Substitutions in a nanobody against a four helix bundle protein

The target is a four helix bundle protein: MGSASKWSHGGLERKSVNILRLLSELEGCYQLTKYMAFDEDNAILDEMKQKYYKLYFKLSKEEKLNGS

The starting nanobody, numbered sequentially along its chain: QVQLQESGGGLVQPGGSLTLSCAASGYTNYIFAMGWFRQAPGKENEGVAAILIPIGRITYADSVKGRFTISRDNAKDTVYLRMNSLKPEDTAIYYCASFLYRFRTGDLPEYWGQGTQVTVSS

Computed backbone of the complex, before any changes:
């Protein structure tokens, strides 16, 4: 068990956790574009959020099944 | 924390140009967006332009599209606003802002510069 791999970013993380981080940043962008009244970008961000929420749900479910 | 320093404001005639810069320093790794906002006398703060880092998009207020360009120098953590074809209506204090996401806490902190005055007068 190599101690250096415990401090490596991203390589040991579940895919669902990496998607959750992206979703959090997309939510921030969505709130910002809503505040700025930039409707076109706000709509694009909403679509991307929905796409990645579906991916997050799928991966999270698969990771639970594989952990059993 | 993030510190922001704006520069480049001044007095310019209508039709003129200015370039504003905003240097970010400190803990910049979690910035997901940077942008420019402005506040004219007696008016509310309004968004001018922003860079949405996770998706690589640049967005502008309709009032400045085609006249203003936002850009970013990744090596220096610096954002620029090139303003062309300036109008008296562009007169305002311009503020740079950075928007962060802190994954461990879920916080969305905002950091703002002190502002730089742009005056467009005939």
């Amino acid at each position: 068990m190599g101690s250096a791999s415990k401090w490596s970013h991203g390589g040991l993380e579940r895919k669902s956790v990496n998607i959750l981080r992206l979703l959090s940043e997309l939510e921030g962008c969505y709130q910002l574009t809503k505040y700025m009244a930039f409707d076109e970008d706000n709509a694009i961000l909403d679509e991307m959020k929905q796409k990645y929420y579906k991916l997050y749900f799928k991966l999270s479910k698969e990771e639970k099944l594989n952990g059993s | 924390q993030v510190q922001l320093q704006e520069s480049g404001g001044g007095l310019v005639q209508p039709g003129g140009s200015l370039t504003l810069s905003c240097a970010a320093s400190g803990y910049t790794n979690y910035i997901f967006a940077m942008g420019w906002f402005r506040q004219a006398p007696g008016k509310e703060n309004e968004g001018v332009a922003a860079i949405l880092i996770p998706i690589g998009r640049i967005t502008y207020a309709d009032s400045v599209k085609g006249r203003f360009t936002i850009s970013r120098d990744n090596a220096k953590d610096t954002v620029y606003l090139r303003m062309n074809s300036l109008k008296p209506e562009d007169t305002a204090i311009y503020y740079c802002a950075s928007f962060l996401y802190r994954f461990r806490t879920g916080d969305l902190p905002e950091y703002w510069g002190q502002g730089t005055q742009v005056t467009v007068s005939s």

All structures and binding effects here come from a prediction model's assessment of the interface, not from measurement.

1. What does F32Y/A50Y, in CDR1 and CDR2, do to the starting design? Predicted binding is weaker. The binder's F32 lies against the target's E25, G28 and C29, and A50 against its M36. Tyrosine adds a hydroxyl at one site and a whole ring at the other, possibly crowding them, but the mutant has no reliable pose to confirm this.

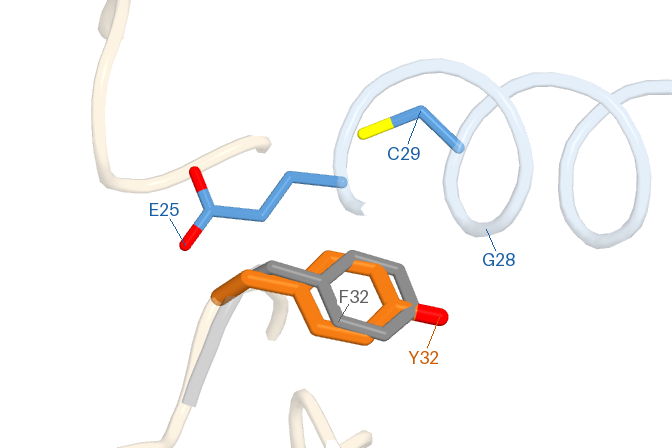
F32Y is laid onto the earlier design's pose by target E25, G28 and C29, with the old side chain gray, the new one orange and target residues blue. The close-ups each come from a single predicted structure, whose polar contacts are dashed; only those that persist from model to model count as bonds in the text.

2. How does L52Y/Y101F/D107E compare with the start? It ranks worse, and its placement is uncertain. L52 in CDR2 rests on the target's C29 and T33, where a ring may be too bulky. In CDR3, phenylalanine lacks the hydroxyl of Y101, a residue that hydrogen-bonds to target S24, while D107 has no consistent contact to lose.

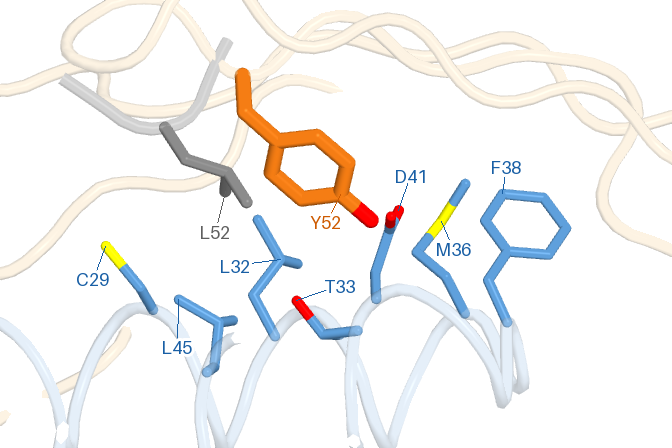
L52Y is shown with target C29, L32, T33, M36, F38, D41 and L45.

3. What about R57H/T59R in CDR2, joined by F99Y in CDR3? This mutant is a much poorer predicted binder. In the starting design, target D41 forms a salt bridge with R57 and a hydrogen bond with T59, while F99 touches target L32. Moving the arginine along the chain may not preserve that pairing, though the model cannot settle on a complex.

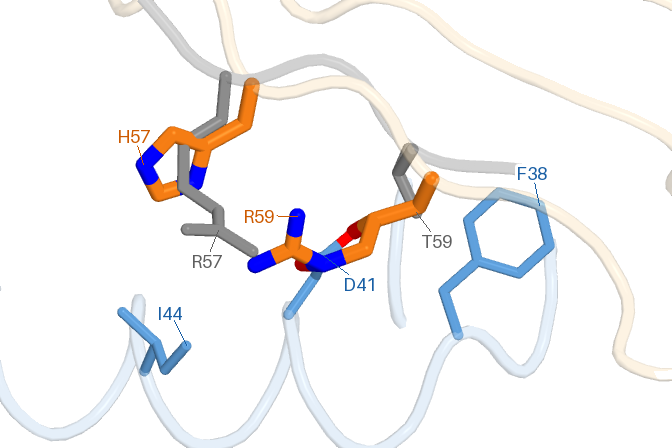
T59R and R57H appear with target F38, D41 and I44.

4. How does F32Y/R57V/T59L fare? The calculation disfavors it and offers no dependable pose. Valine and leucine cannot replace the polar bonds that R57 and T59 make with target D41, a plausible cost, although the hydroxyl added at binder position 32 could also contribute.

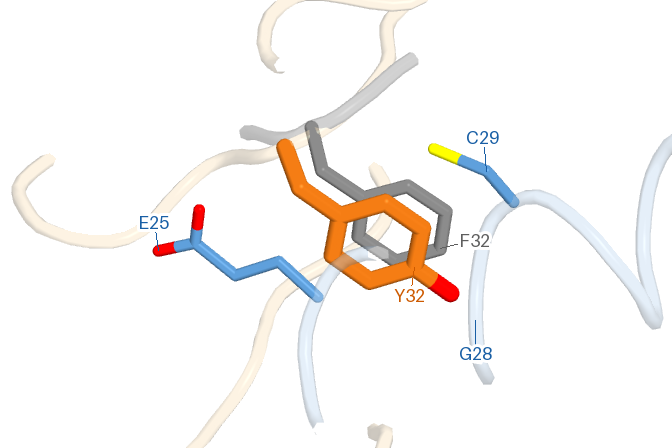
F32Y is drawn beside target E25, G28 and C29.

5. What follows from A50V/P54L/R57N, all in CDR2? The mutant is inferior by the score, so the start remains the working design. Valine adds bulk by target M36, leucine replaces a rigid proline lying on target E25 and C29, and asparagine has no charge to offer target D41. With the pose unresolved, any of these could be responsible.

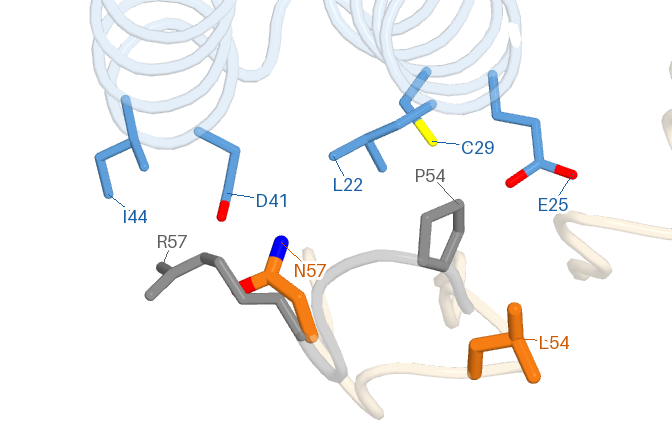
R57N and P54L are laid onto the earlier design's pose near target L22, E25, C29, D41 and I44.

6. What happens with T59S in CDR2 and F103L in CDR3? Predicted binding is much stronger, and this becomes the working design. Serine keeps threonine's hydrogen bond to target D41 and its contact with F38. Where F103 rested on target V17 and R21, leucine only grazes R21. Elsewhere, binder L52 now reaches D41, and Y101 loses its hydrogen bond to target S24. Smaller side chains may let the nanobody seat better, but the contacts do not explain so large a gain or credit either substitution.

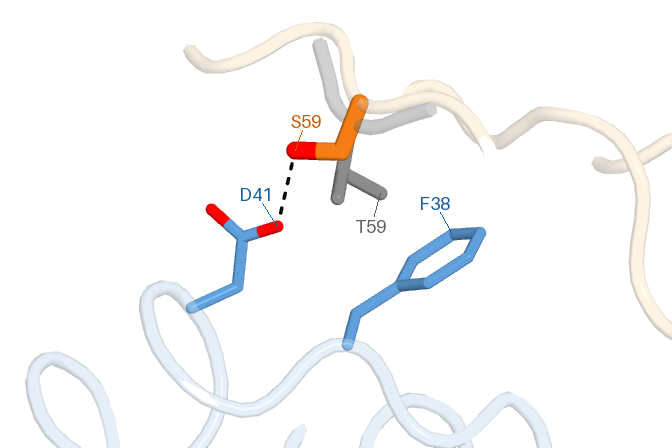
T59S is shown with target F38 and D41.

7. Where does S59T/Y101F/L103R stand against the new working design? It ranks worse. T59 makes the same contacts as serine, F101 stays on target S24 and E25 but leaves R21, and R103 brings its positive charge close to R21. Binder A61 gains target F38 while L52 loses D41. Repulsion between the arginines is a reasonable suspect, though it is not tested alone.

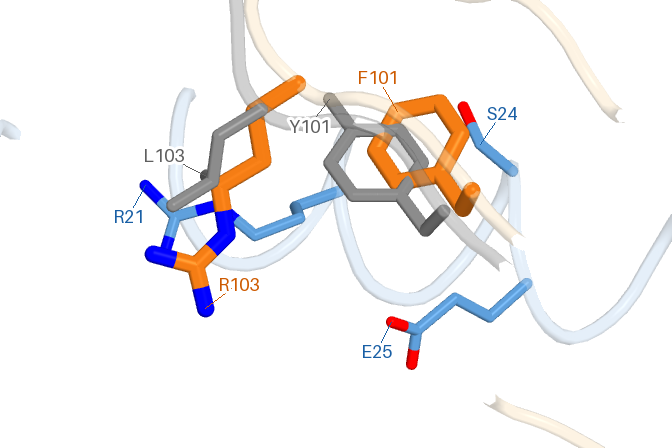
Y101F and L103R appear with target R21, S24 and E25.

8. What is the effect of S59D with F99T/L108F in CDR3? The calculation strongly disfavors it, leaving the pose in doubt. Aspartate would put a negative charge beside target D41, where serine makes a hydrogen bond. Threonine also removes the ring that lies on target L32, and phenylalanine enlarges a residue that only brushes target S24 and G28.

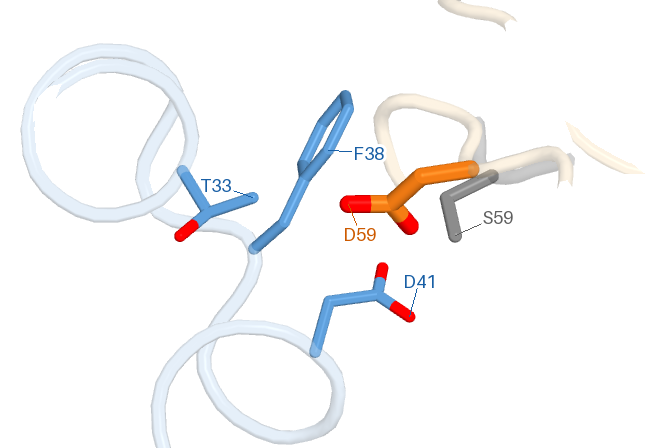
S59D is laid onto the earlier design's pose by target T33, F38 and D41.

9. How does Y30M/R57Y/F99M, with a substitution in each CDR, compare? Predicted binding is far weaker, with no trustworthy placement. In the working design, R57 pairs with both E40 and D41 of the target, salt bridges that neutral tyrosine cannot make. The methionines may matter too, replacing rings that skim target R21 (Y30) and rest on target L32 (F99).

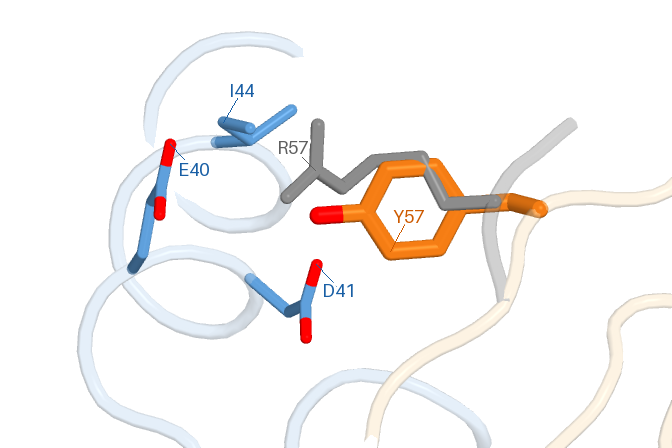
R57Y is laid onto the earlier design's pose near target E40, D41 and I44.

10. What does L52Y/S59T/Y101F do? By the score it is far inferior, and its pose is unclear. S59T and Y101F both appear in mutant 7, which keeps a defined complex. That casts suspicion on tyrosine fitting where L52 meets target C29, T33 and D41, although the two mutants also differ at binder position 103.

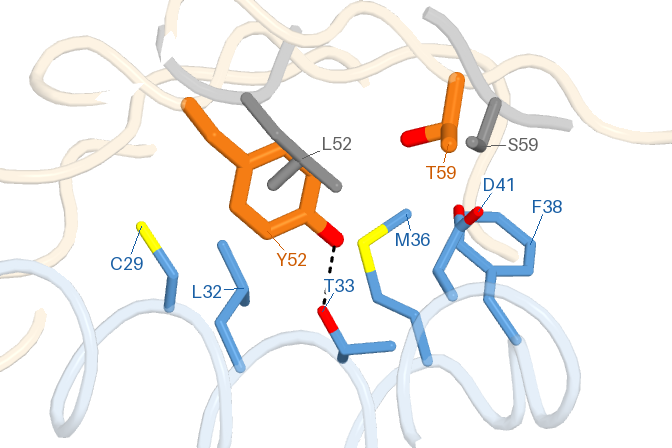
L52Y and S59T are drawn with target C29, L32, T33, M36, F38 and D41.

11. And the smaller side chains of L52V/Y101N? This mutant ranks far worse. Valine may fall short of the surface that leucine covers, and asparagine lacks the ring that Y101 spreads over target R21, S24 and E25. Neither idea can be checked, because the model finds no convincing arrangement.

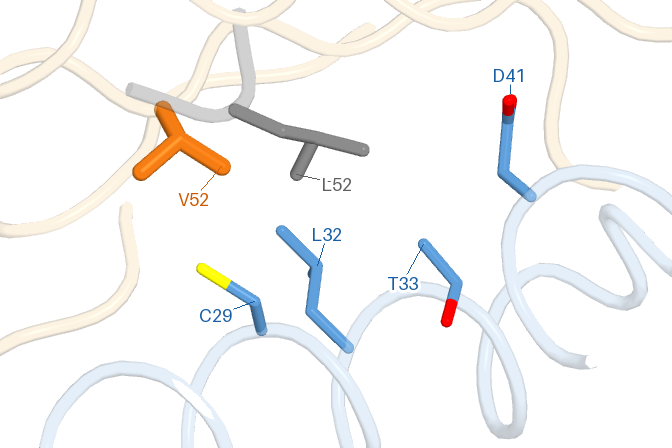
L52V is shown beside target C29, L32, T33 and D41.

12. What of the larger side chains in L52F/S59N/Y101W? Predicted binding is much weaker, and the complex is poorly defined. Added bulk could crowd target C29 and T33 at binder position 52, F38 and D41 at 59, or the helix around S24 at 101.

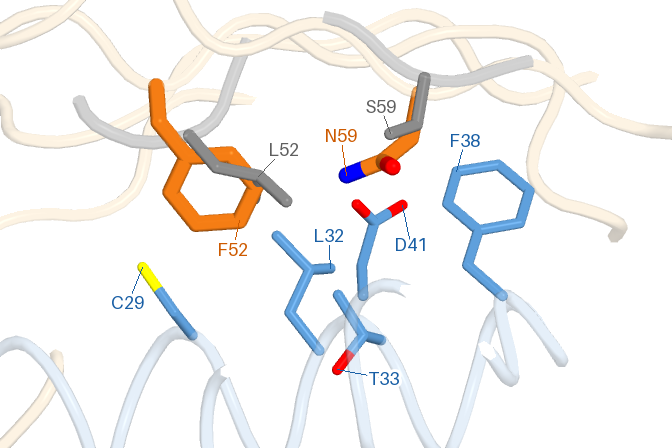
L52F and S59N are laid onto the earlier design's pose by target C29, L32, T33, F38 and D41.

13. How does Y30F/S59F/Y101V score? It is heavily disfavored, without a credible pose. Every substitution removes a hydroxyl, but the one with a clear role belongs to S59, which bonds to target D41. Phenylalanine cannot make that bond and needs far more room, while valine would cover less of the target than Y101 does.

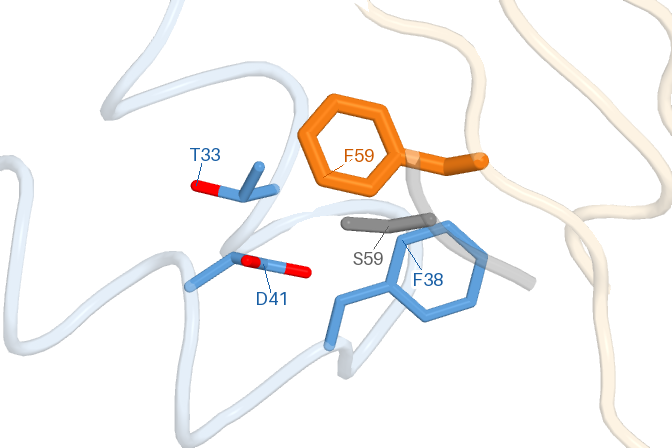
S59F appears with target T33, F38 and D41.

14. What comes of F32Y/L52E/Y101L? The result is a far poorer predicted binder of uncertain orientation. Glutamate would bring a negative charge near target D41 in place of leucine's nonpolar contact, a likely penalty. The added hydroxyl by target C29 and the lost ring by target S24 cannot be judged separately.

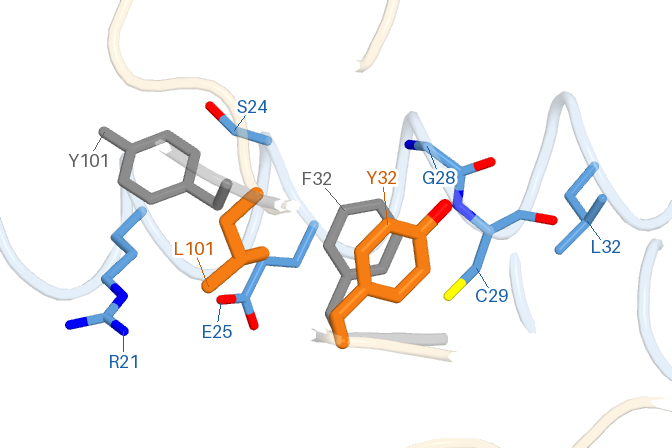
Y101L and F32Y are laid onto the earlier design's pose near target R21, S24, E25, G28, C29 and L32.

15. Where does F32L/S59G/L103Q land? It ranks far below the working design, with no settled pose. Leucine gives up a flat ring over target E25, G28 and C29, and glycine has no side chain to bond with target D41. Those losses seem likelier causes than glutamine at 103, where leucine hardly meets the target.

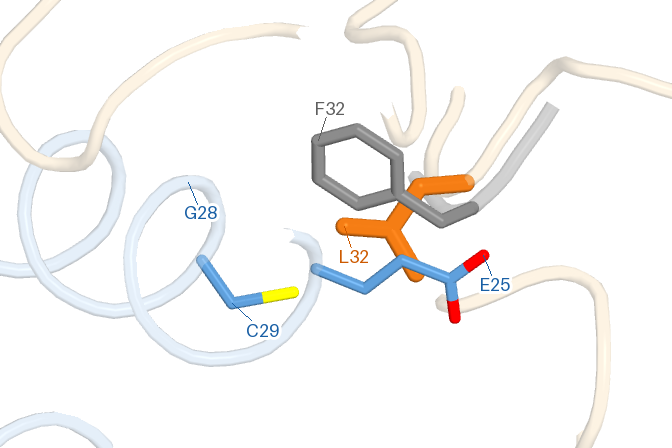
F32L is laid onto the earlier design's pose by target E25, G28 and C29.

16. What does F99P/Y101H/P109F, all in CDR3, do? It is a better predicted binder and becomes the working design. F99 lay on target L32, whereas proline sits against G28. H101 makes no lasting contact, giving up tyrosine's hold on target R21, S24 and E25. F109 reaches target L32 and Y35, where P109 had no steady partner. The new ring may take over the nonpolar role of F99, though the substitutions are only tested together.

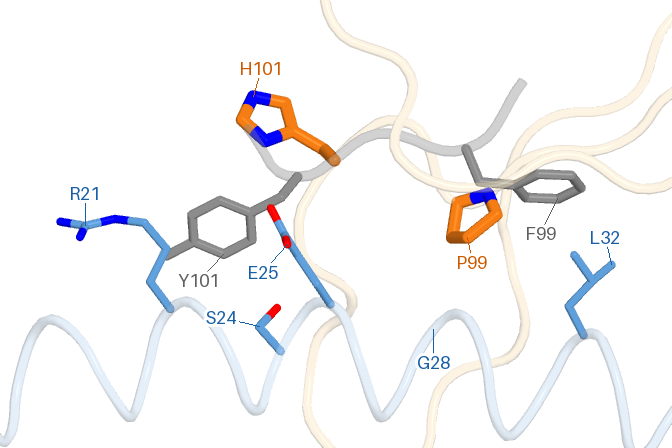
Y101H and F99P are shown with target R21, S24, E25, G28 and L32.

The best design overall is mutant 16, which carries T59S/F99P/Y101H/F103L/P109F. It ranks far better than the start, and its predicted interface is moderately confident.

Its sequence: QVQLQESGGGLVQPGGSLTLSCAASGYTNYIFAMGWFRQAPGKENEGVAAILIPIGRISYADSVKGRFTISRDNAKDTVYLRMNSLKPEDTAIYYCASPLHRLRTGDLFEYWGQGTQVTVSS

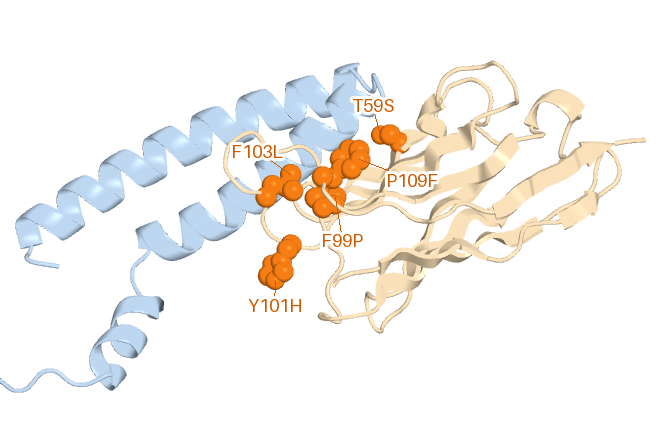
The whole final complex is shown with the target pale blue, the binder pale orange and side chains that differ from the start as orange spheres.

For this target, the predictions favor nonpolar cover along the helix from G28 to M36. Binder F32, L52 and P54 gather around target C29, P99 and L103 lie on G28, and F109 joins framework F37 on L32 and Y35. Binder I55, never varied, covers target L45 and M48. The target's acidic D41 appears to want a positive charge at binder position 57 and a small hydroxyl side chain at 59, which also touches target F38. Binder position 101 needs no steady contact in the best design.

The predictions argue against acidic side chains near target D41, bulk at binder positions 50 and 59, and replacing F32, L52 or R57. Arginine at 103 is also suspect, although the best design tolerates its own R102 near target R21. Every mutant combines substitutions, so these preferences remain inferences.